The binder covered an edge of the target, a DUF4279 domain-containing protein from an unclassified Streptomyces, where an exposed strand runs beside a short helix and a stretch of loop. In the starting design, the binder's fourth strand paired with that target strand while its second helix lay across the neighboring, largely hydrophobic surface. All structures and binding outcomes described here are computational predictions, not experimental measurements.

Target sequence: MTTASYTYAERKWADTDATLVVRKDDLDPQAVTARLGLDPTATRLPGPARLRSAGDTSGLWLYQCSTAALGLPEQIDRVVDAVEERAGVLHELAAEGHEVTLTAFGFVGNGSVLEIMPQTALRIASLGIPLELRVSGSER

Starting binder: MKIEEKEIKSYFADDKPEVEKNGGNLIQKWPGTNFKLVLSQSDEELSVKFEPNDLDDDDKEKIKKILPKFLKFVEKILSQ

Backbone model:
């Protein structure tokens, strides 16, 4: 058997991203930024329900990696790299009523491989916040 | 999506997770740990949520194995 190297072009999930999500009904994005010492990639001010079909008017503070060249495992690693030294602050935000979640999204195709290294799993566990992975199967 | 309790128990036969069905969710509790995995399924999407609860060092060592293995299991099911 040949030992083949996998390439992301042949075996990765499609349209992936990993995001640290901080959510609260009255979220102040500047305050979250100041406390974390980390610039968000996107924010949403709390707003009226008509801006969201699901009725969710929560404010959002997001730190996302969606770099297409990286694949999902490396996108997760990039987000964790940015926030793991700030885990104490994340727990303070959660204790104050923020919902703090590490999320991952993607589409799984035939033959796709997602390998989360044991050390990455340990880093996620050490953050002590929920991880949510949302996936869709092949659209065909 | 059609992941059932028996598939989880077969894939994790050595780990022997306790699996509970609650509404549309399959909840896996792992003996001796302070975390659970929640699988939510619909026709178009699957969500896996890892929910820690005051993890100790033994929990963290088990997560190093269980979380990657569970995500790989989900990937295999979805890629069929």

The binder was 80 residues long, so any number above 100 belongs to the target, as does W13. Every edit was on the binder, and each variant was compared with the reference, meaning the best design up to that point.

The first variant combined K49D, F50L and E75L. On the strand, K49 had rested against target P130 and E132, while F50 had contacted I124, A125 and L131 and made a backbone hydrogen bond to L131. On the helix, E75 had hydrogen-bonded to W13 and the backbone of V113 and L114. The calculation strongly disfavored this combination. The binder shifted, and its strand pairing slipped out of register. D49 kept only P130, L50 kept only A125, and L75 remained near the target loop without the hydrogen bonds. Losing both an aromatic anchor and a polar one could explain the slip, though no edit was isolated.

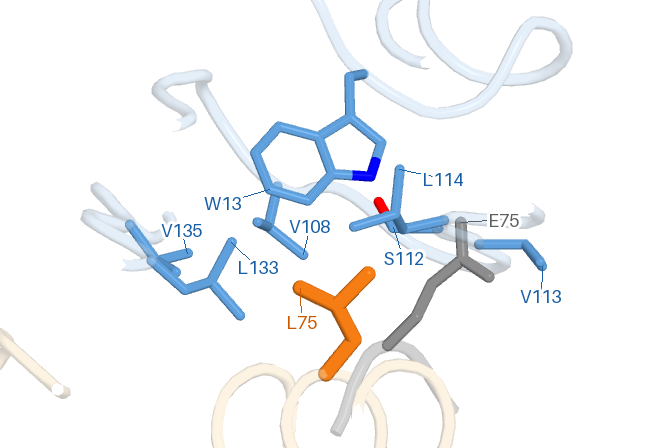
E75L is shown with target W13, S112, V113 and L114, with the old side chain in gray, the new one in orange and target residues in blue. Each close-up shows one of several predicted models, with close polar atoms joined by dashes; only those that persist from model to model count as bonds in the text.

S47T changed a strand serine that had hydrogen-bonded to target E132. It was predicted to strengthen binding and became the reference. T47 traded that bond for packing against E132 and R134, and binder L78 gained contact with S136 and G137. Threonine's branched side chain suits a strand, so it probably steadied the paired edge while adding a little surface between two long target side chains.

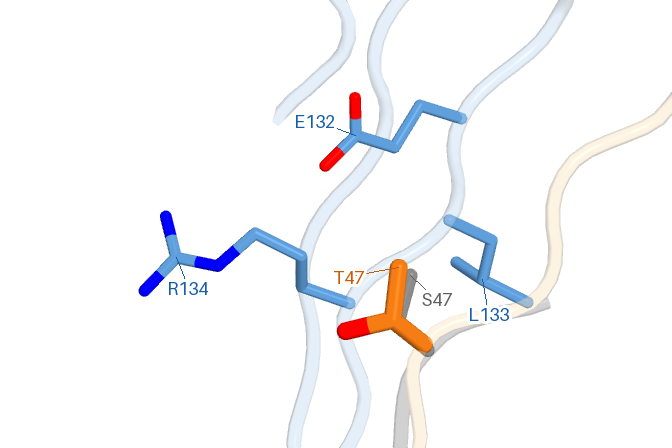
Position 47 carries the S47T edit beside target E132, L133 and R134.

Next door, L46V replaced a leucine whose link to the target was a backbone hydrogen bond with V135. The computed binding was essentially unchanged, and the reference stayed. V46 kept the bond, although binder E44 and L78 lost their contacts around S136. An interaction made through the main chain would be expected to tolerate such a swap.

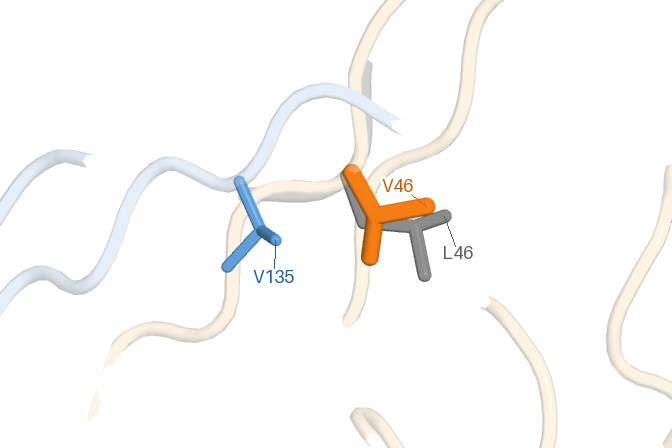
L46V is drawn with target V135.

L67R altered a helix residue that had nestled against target A121, I124 and L131. The edit was computed to be highly unfavorable, and no reliable bound arrangement emerged. That left no new contacts to read, but arginine is long and charged, and this nonpolar patch probably offered nothing to repay the cost of stripping away its water.

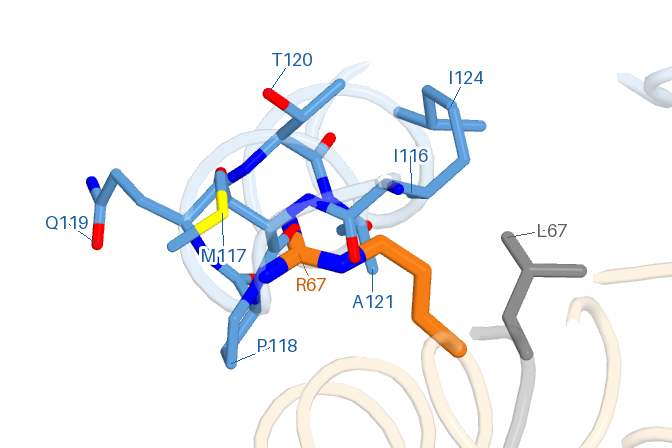
L67R, overlaid on the earlier design's pose, is shown with target I116, A121 and I124.

F50W enlarged the ring that had sat against target I124, A125 and L131. It was predicted to weaken binding sharply. W50 still touched those residues, but its backbone hydrogen bond to L131 was gone. Binder P52 also left G128 and I129, and L55 left A125. The indole was probably too bulky to fit without prying up this end of the strand.

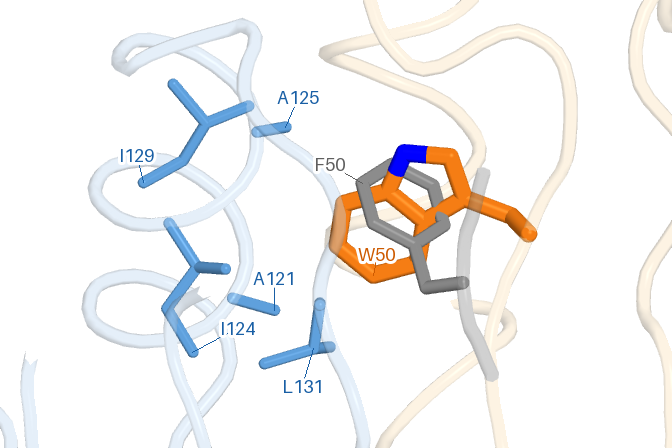
F50W appears among target A121, I124, A125, I129 and L131.

K60Q removed the charge from a helix lysine that had leaned on target L122. This variant was heavily disfavored by the calculation. Q60 still touched L122, so the contacts did not account for the result. A longer-range electrostatic effect or a role within the binder was possible, but neither was demonstrated.

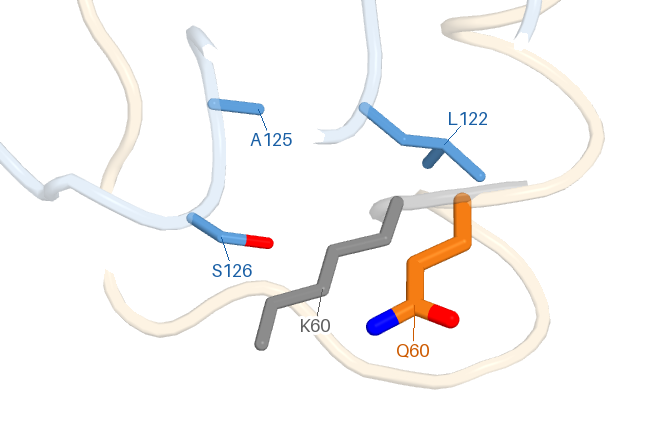
K60Q is shown near target L122, A125 and S126.

With L71M, a flexible side chain replaced the helix leucine that had contacted target L114 and I116. Predicted binding hardly moved, and the edit was not kept. M71 retained I116 and reached L133 in place of L114, while binder K72 lost its hydrogen bond to the L114 backbone. A similarly sized hydrophobic residue apparently just redistributed the packing.

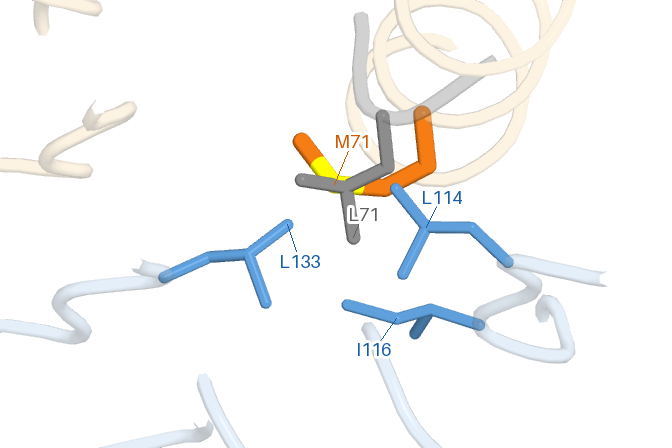
L71M is drawn with target L114, I116 and L133.

I63V, L67V and K72M then came together on the helix. I63 had touched target A121 and A125, L67 had touched A121, I124 and L131, and K72 had bonded to the L114 backbone. The set was computed to be very unfavorable. V63 kept its partners, but V67 reached only A121 and M72 made no stable contact. Valine at 67 was a likely culprit, being shorter and less suited to a helix than leucine. The K72 bond had already disappeared in the L71M variant at no evident cost.

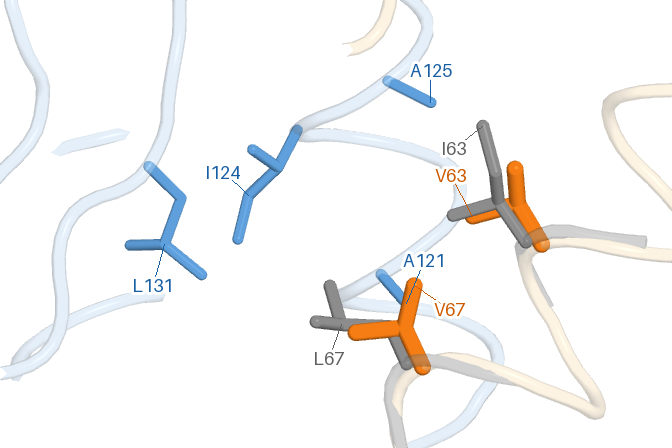
I63V and L67V are shown facing target A121, I124, A125 and L131.

L46M returned to the leucine whose backbone paired with target V135. The calculation was about indifferent to it, so the reference stood. M46 preserved the pairing, while binder L71 moved from L114 and I116 toward L133. As with valine, the side chain seemed to matter little as long as the main chain stayed put.

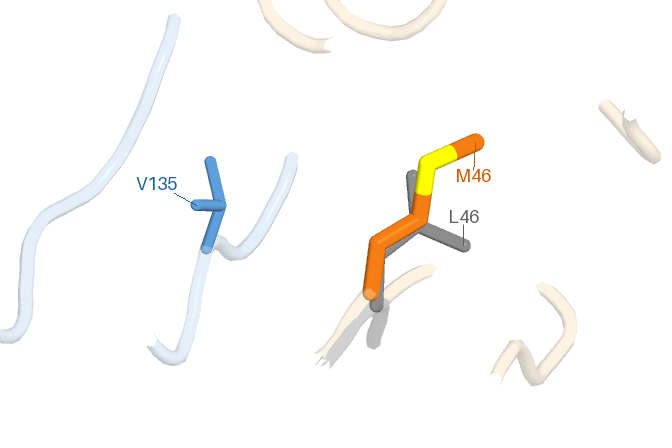
L46M is pictured beside target V135.

L55F put an aromatic ring on a loop position where leucine had touched target A125. The edit was predicted to weaken binding. F55 found no partner beyond A125, and farther away binder L71 lost L114 and L78 lost S136. The rigid ring may have nudged the binder without burying useful surface, though those same contacts had been lost harmlessly with L46M.

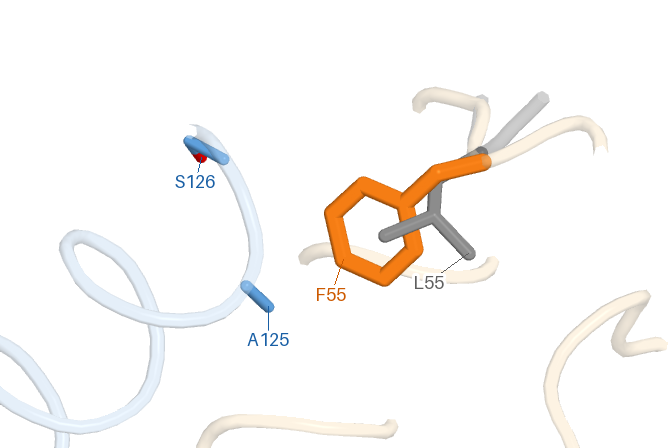
L55F is shown with target A125 and S126.

Another variant grouped K60Q, P68D and S79I. K60 had contacted target L122, P68 had sat against I116 and A121, and S79 had only grazed V108, G109 and N110. The calculation came out strongly against the group and gave no dependable pose. K60Q had been highly unfavorable alone, so the other edits could not be judged separately. Aspartate at 68 may have added to the penalty by bringing charge to a nonpolar surface.

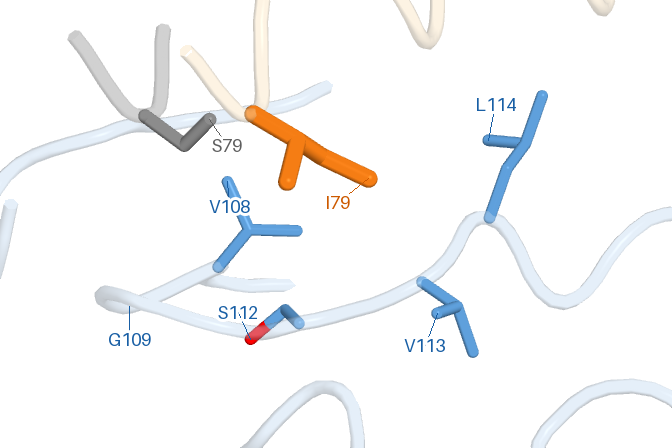
S79I is drawn near target V108, G109, S112, V113 and L114.

L46A, K64M and P68G were tried as a set. L46 had paired with target V135, K64 had lain along P118 and L122, and P68 had contacted I116 and A121. Binding was predicted to be far weaker, and the binder could not be placed with confidence. Glycine would remove the proline's packing surface and loosen the helix, while alanine would give the strand less support. Either could have contributed, as could the methionine.

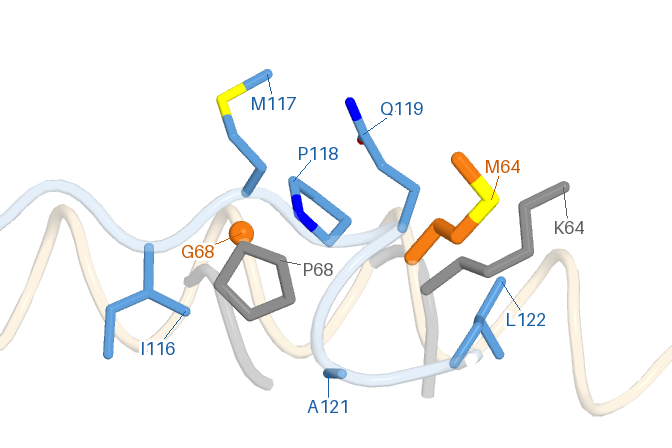
K64M and P68G are shown with target I116, P118, A121 and L122.

I63V was then tested alone, trimming the isoleucine that had touched target A121 and A125. It was computed to be roughly neutral and was not retained. V63 kept only A125, and binder K60 moved from L122 to A125 and S126. Position 63 thus appeared to tolerate a smaller residue, which pointed further toward L67V in the earlier combination.

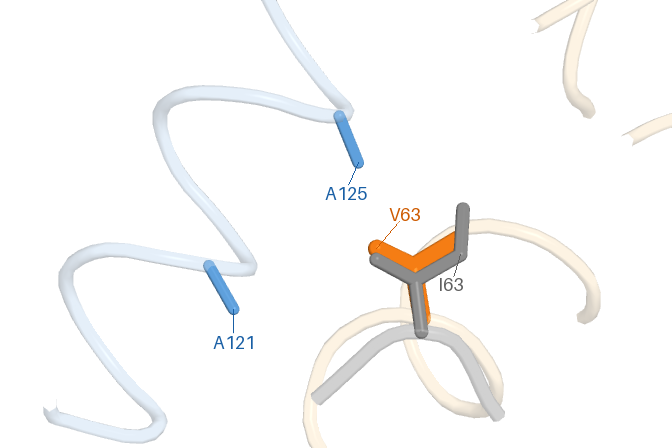
I63V is seen opposite target A121 and A125.

The next variant carried F50Y, I63T and L71F. F50 had contacted target I124, A125 and L131, I63 had contacted A121 and A125, and L71 had contacted L114 and I116. The calculation favored this combination, and it became the reference, with S47T still in place. Y50 preserved the phenylalanine's packing and backbone bond, while T63 touched only A125. F71 kept its old partners and extended to W13, L131 and L133, and binder V74 gained V135. A ring filling the hollow between the target's loop and strand was an attractive explanation, but the gain belonged to the three edits together.

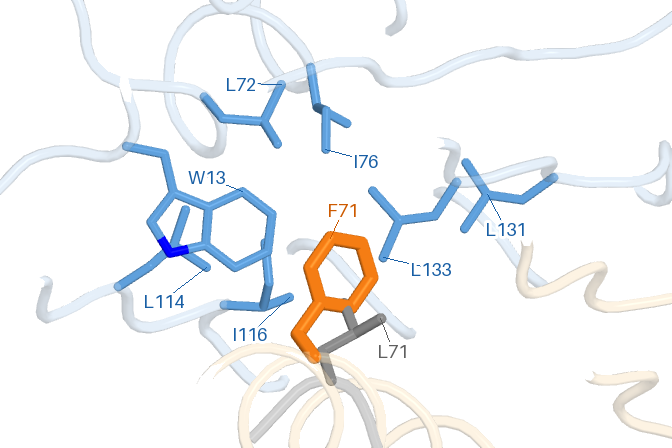
L71F is shown among target W13, L114, I116, L131 and L133.

P52E, P68S and Q80G followed. P52 had fitted against target G128, I129 and P130, P68 against I116 and A121, and the terminal Q80 had barely brushed N110. These edits were computed to be strongly unfavorable, with no trustworthy complex to inspect. Replacing both prolines with more flexible, polar residues probably cost shape as well as nonpolar contact, although their shares could not be separated.

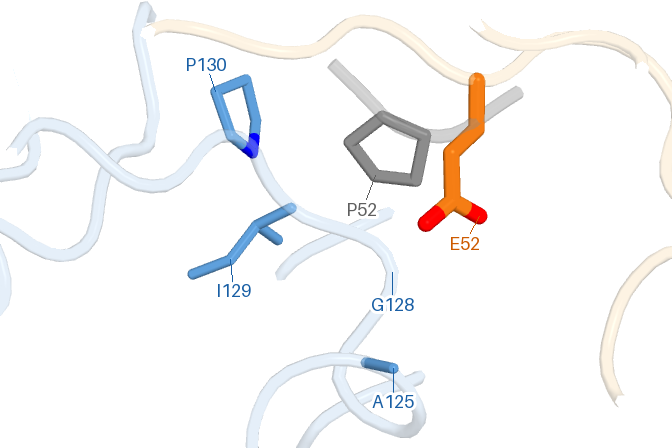
P52E is drawn with target A125, G128, I129 and P130.

E44N, V48L and K64A spanned loop, strand and helix. E44 had made a hydrogen bond involving the backbone at target S136, V48 had paired with L133, and K64 had touched P118 and L122. The calculation showed no clear preference, and the reference was kept. N44 bonded to G137 instead, L48 added side-chain packing on L133, and A64 still reached P118 and L122. Binder E45 lost its packing on R134 but kept its salt bridge there. These positions may have been permissive, or small gains and losses may have canceled.

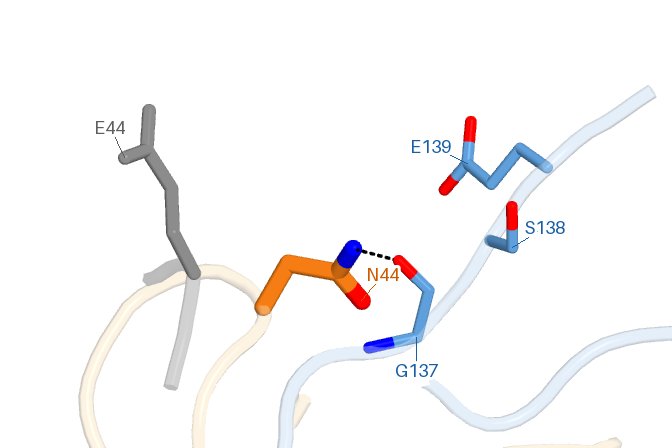
E44N is shown beside target G137, S138 and E139.

E45S, Y50F and L55Q were also combined. E45 had formed the salt bridge with target R134, Y50 had contacted I124, A125 and L131, and L55 had touched A125. The variant was predicted to weaken binding greatly. S45 merely skimmed V135 and S136, F50 lost I124, and Q55 had no lasting contact. Binder K60 and T63 also came away from A125. Since phenylalanine had served at 50 in earlier references, the lost salt bridge and the polar residue at 55 were the more likely causes, though neither was tested alone.

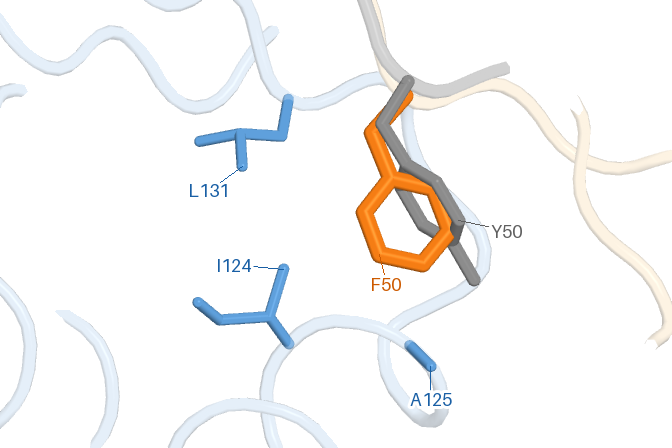
Y50F is pictured with target I124, A125 and L131.

The best design overall carried S47T, F50Y, I63T and L71F. It was strongly favored over the starting design by the calculation, and its interface was modelled with confidence.

Final binder: MKIEEKEIKSYFADDKPEVEKNGGNLIQKWPGTNFKLVLSQSDEELTVKYEPNDLDDDDKEKTKKILPKFFKFVEKILSQ

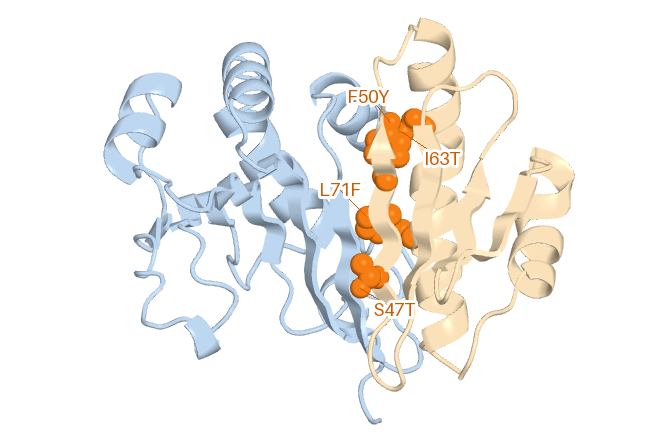
The whole final complex has the target in pale blue and the binder in pale orange, with side chains that differ from the start as orange spheres.

For this target, the predictions favored a binder strand held in register, with positions 46, 48 and 50 bonded through the backbone to target V135, L133 and L131. Threonine was preferred to serine at 47, across E132 and R134. Position 50 suited tyrosine or phenylalanine, whereas tryptophan appeared too large. On the helix, the favored design placed leucine at 67 against A121, I124 and L131, and phenylalanine at 71 in the hollow by W13, L114 and L133. Moderate changes at 44, 46, 48, 63 and 64 were tolerated in at least some settings.

The predictions argued against arginine at 67, glutamine in place of K60 and phenylalanine in place of L55. They also supported keeping the E45 salt bridge to target R134, the E75 hydrogen bonds to W13 and the adjacent loop backbone, a full-length leucine at 67, and the prolines at 52 and 68, although that evidence came from combined edits.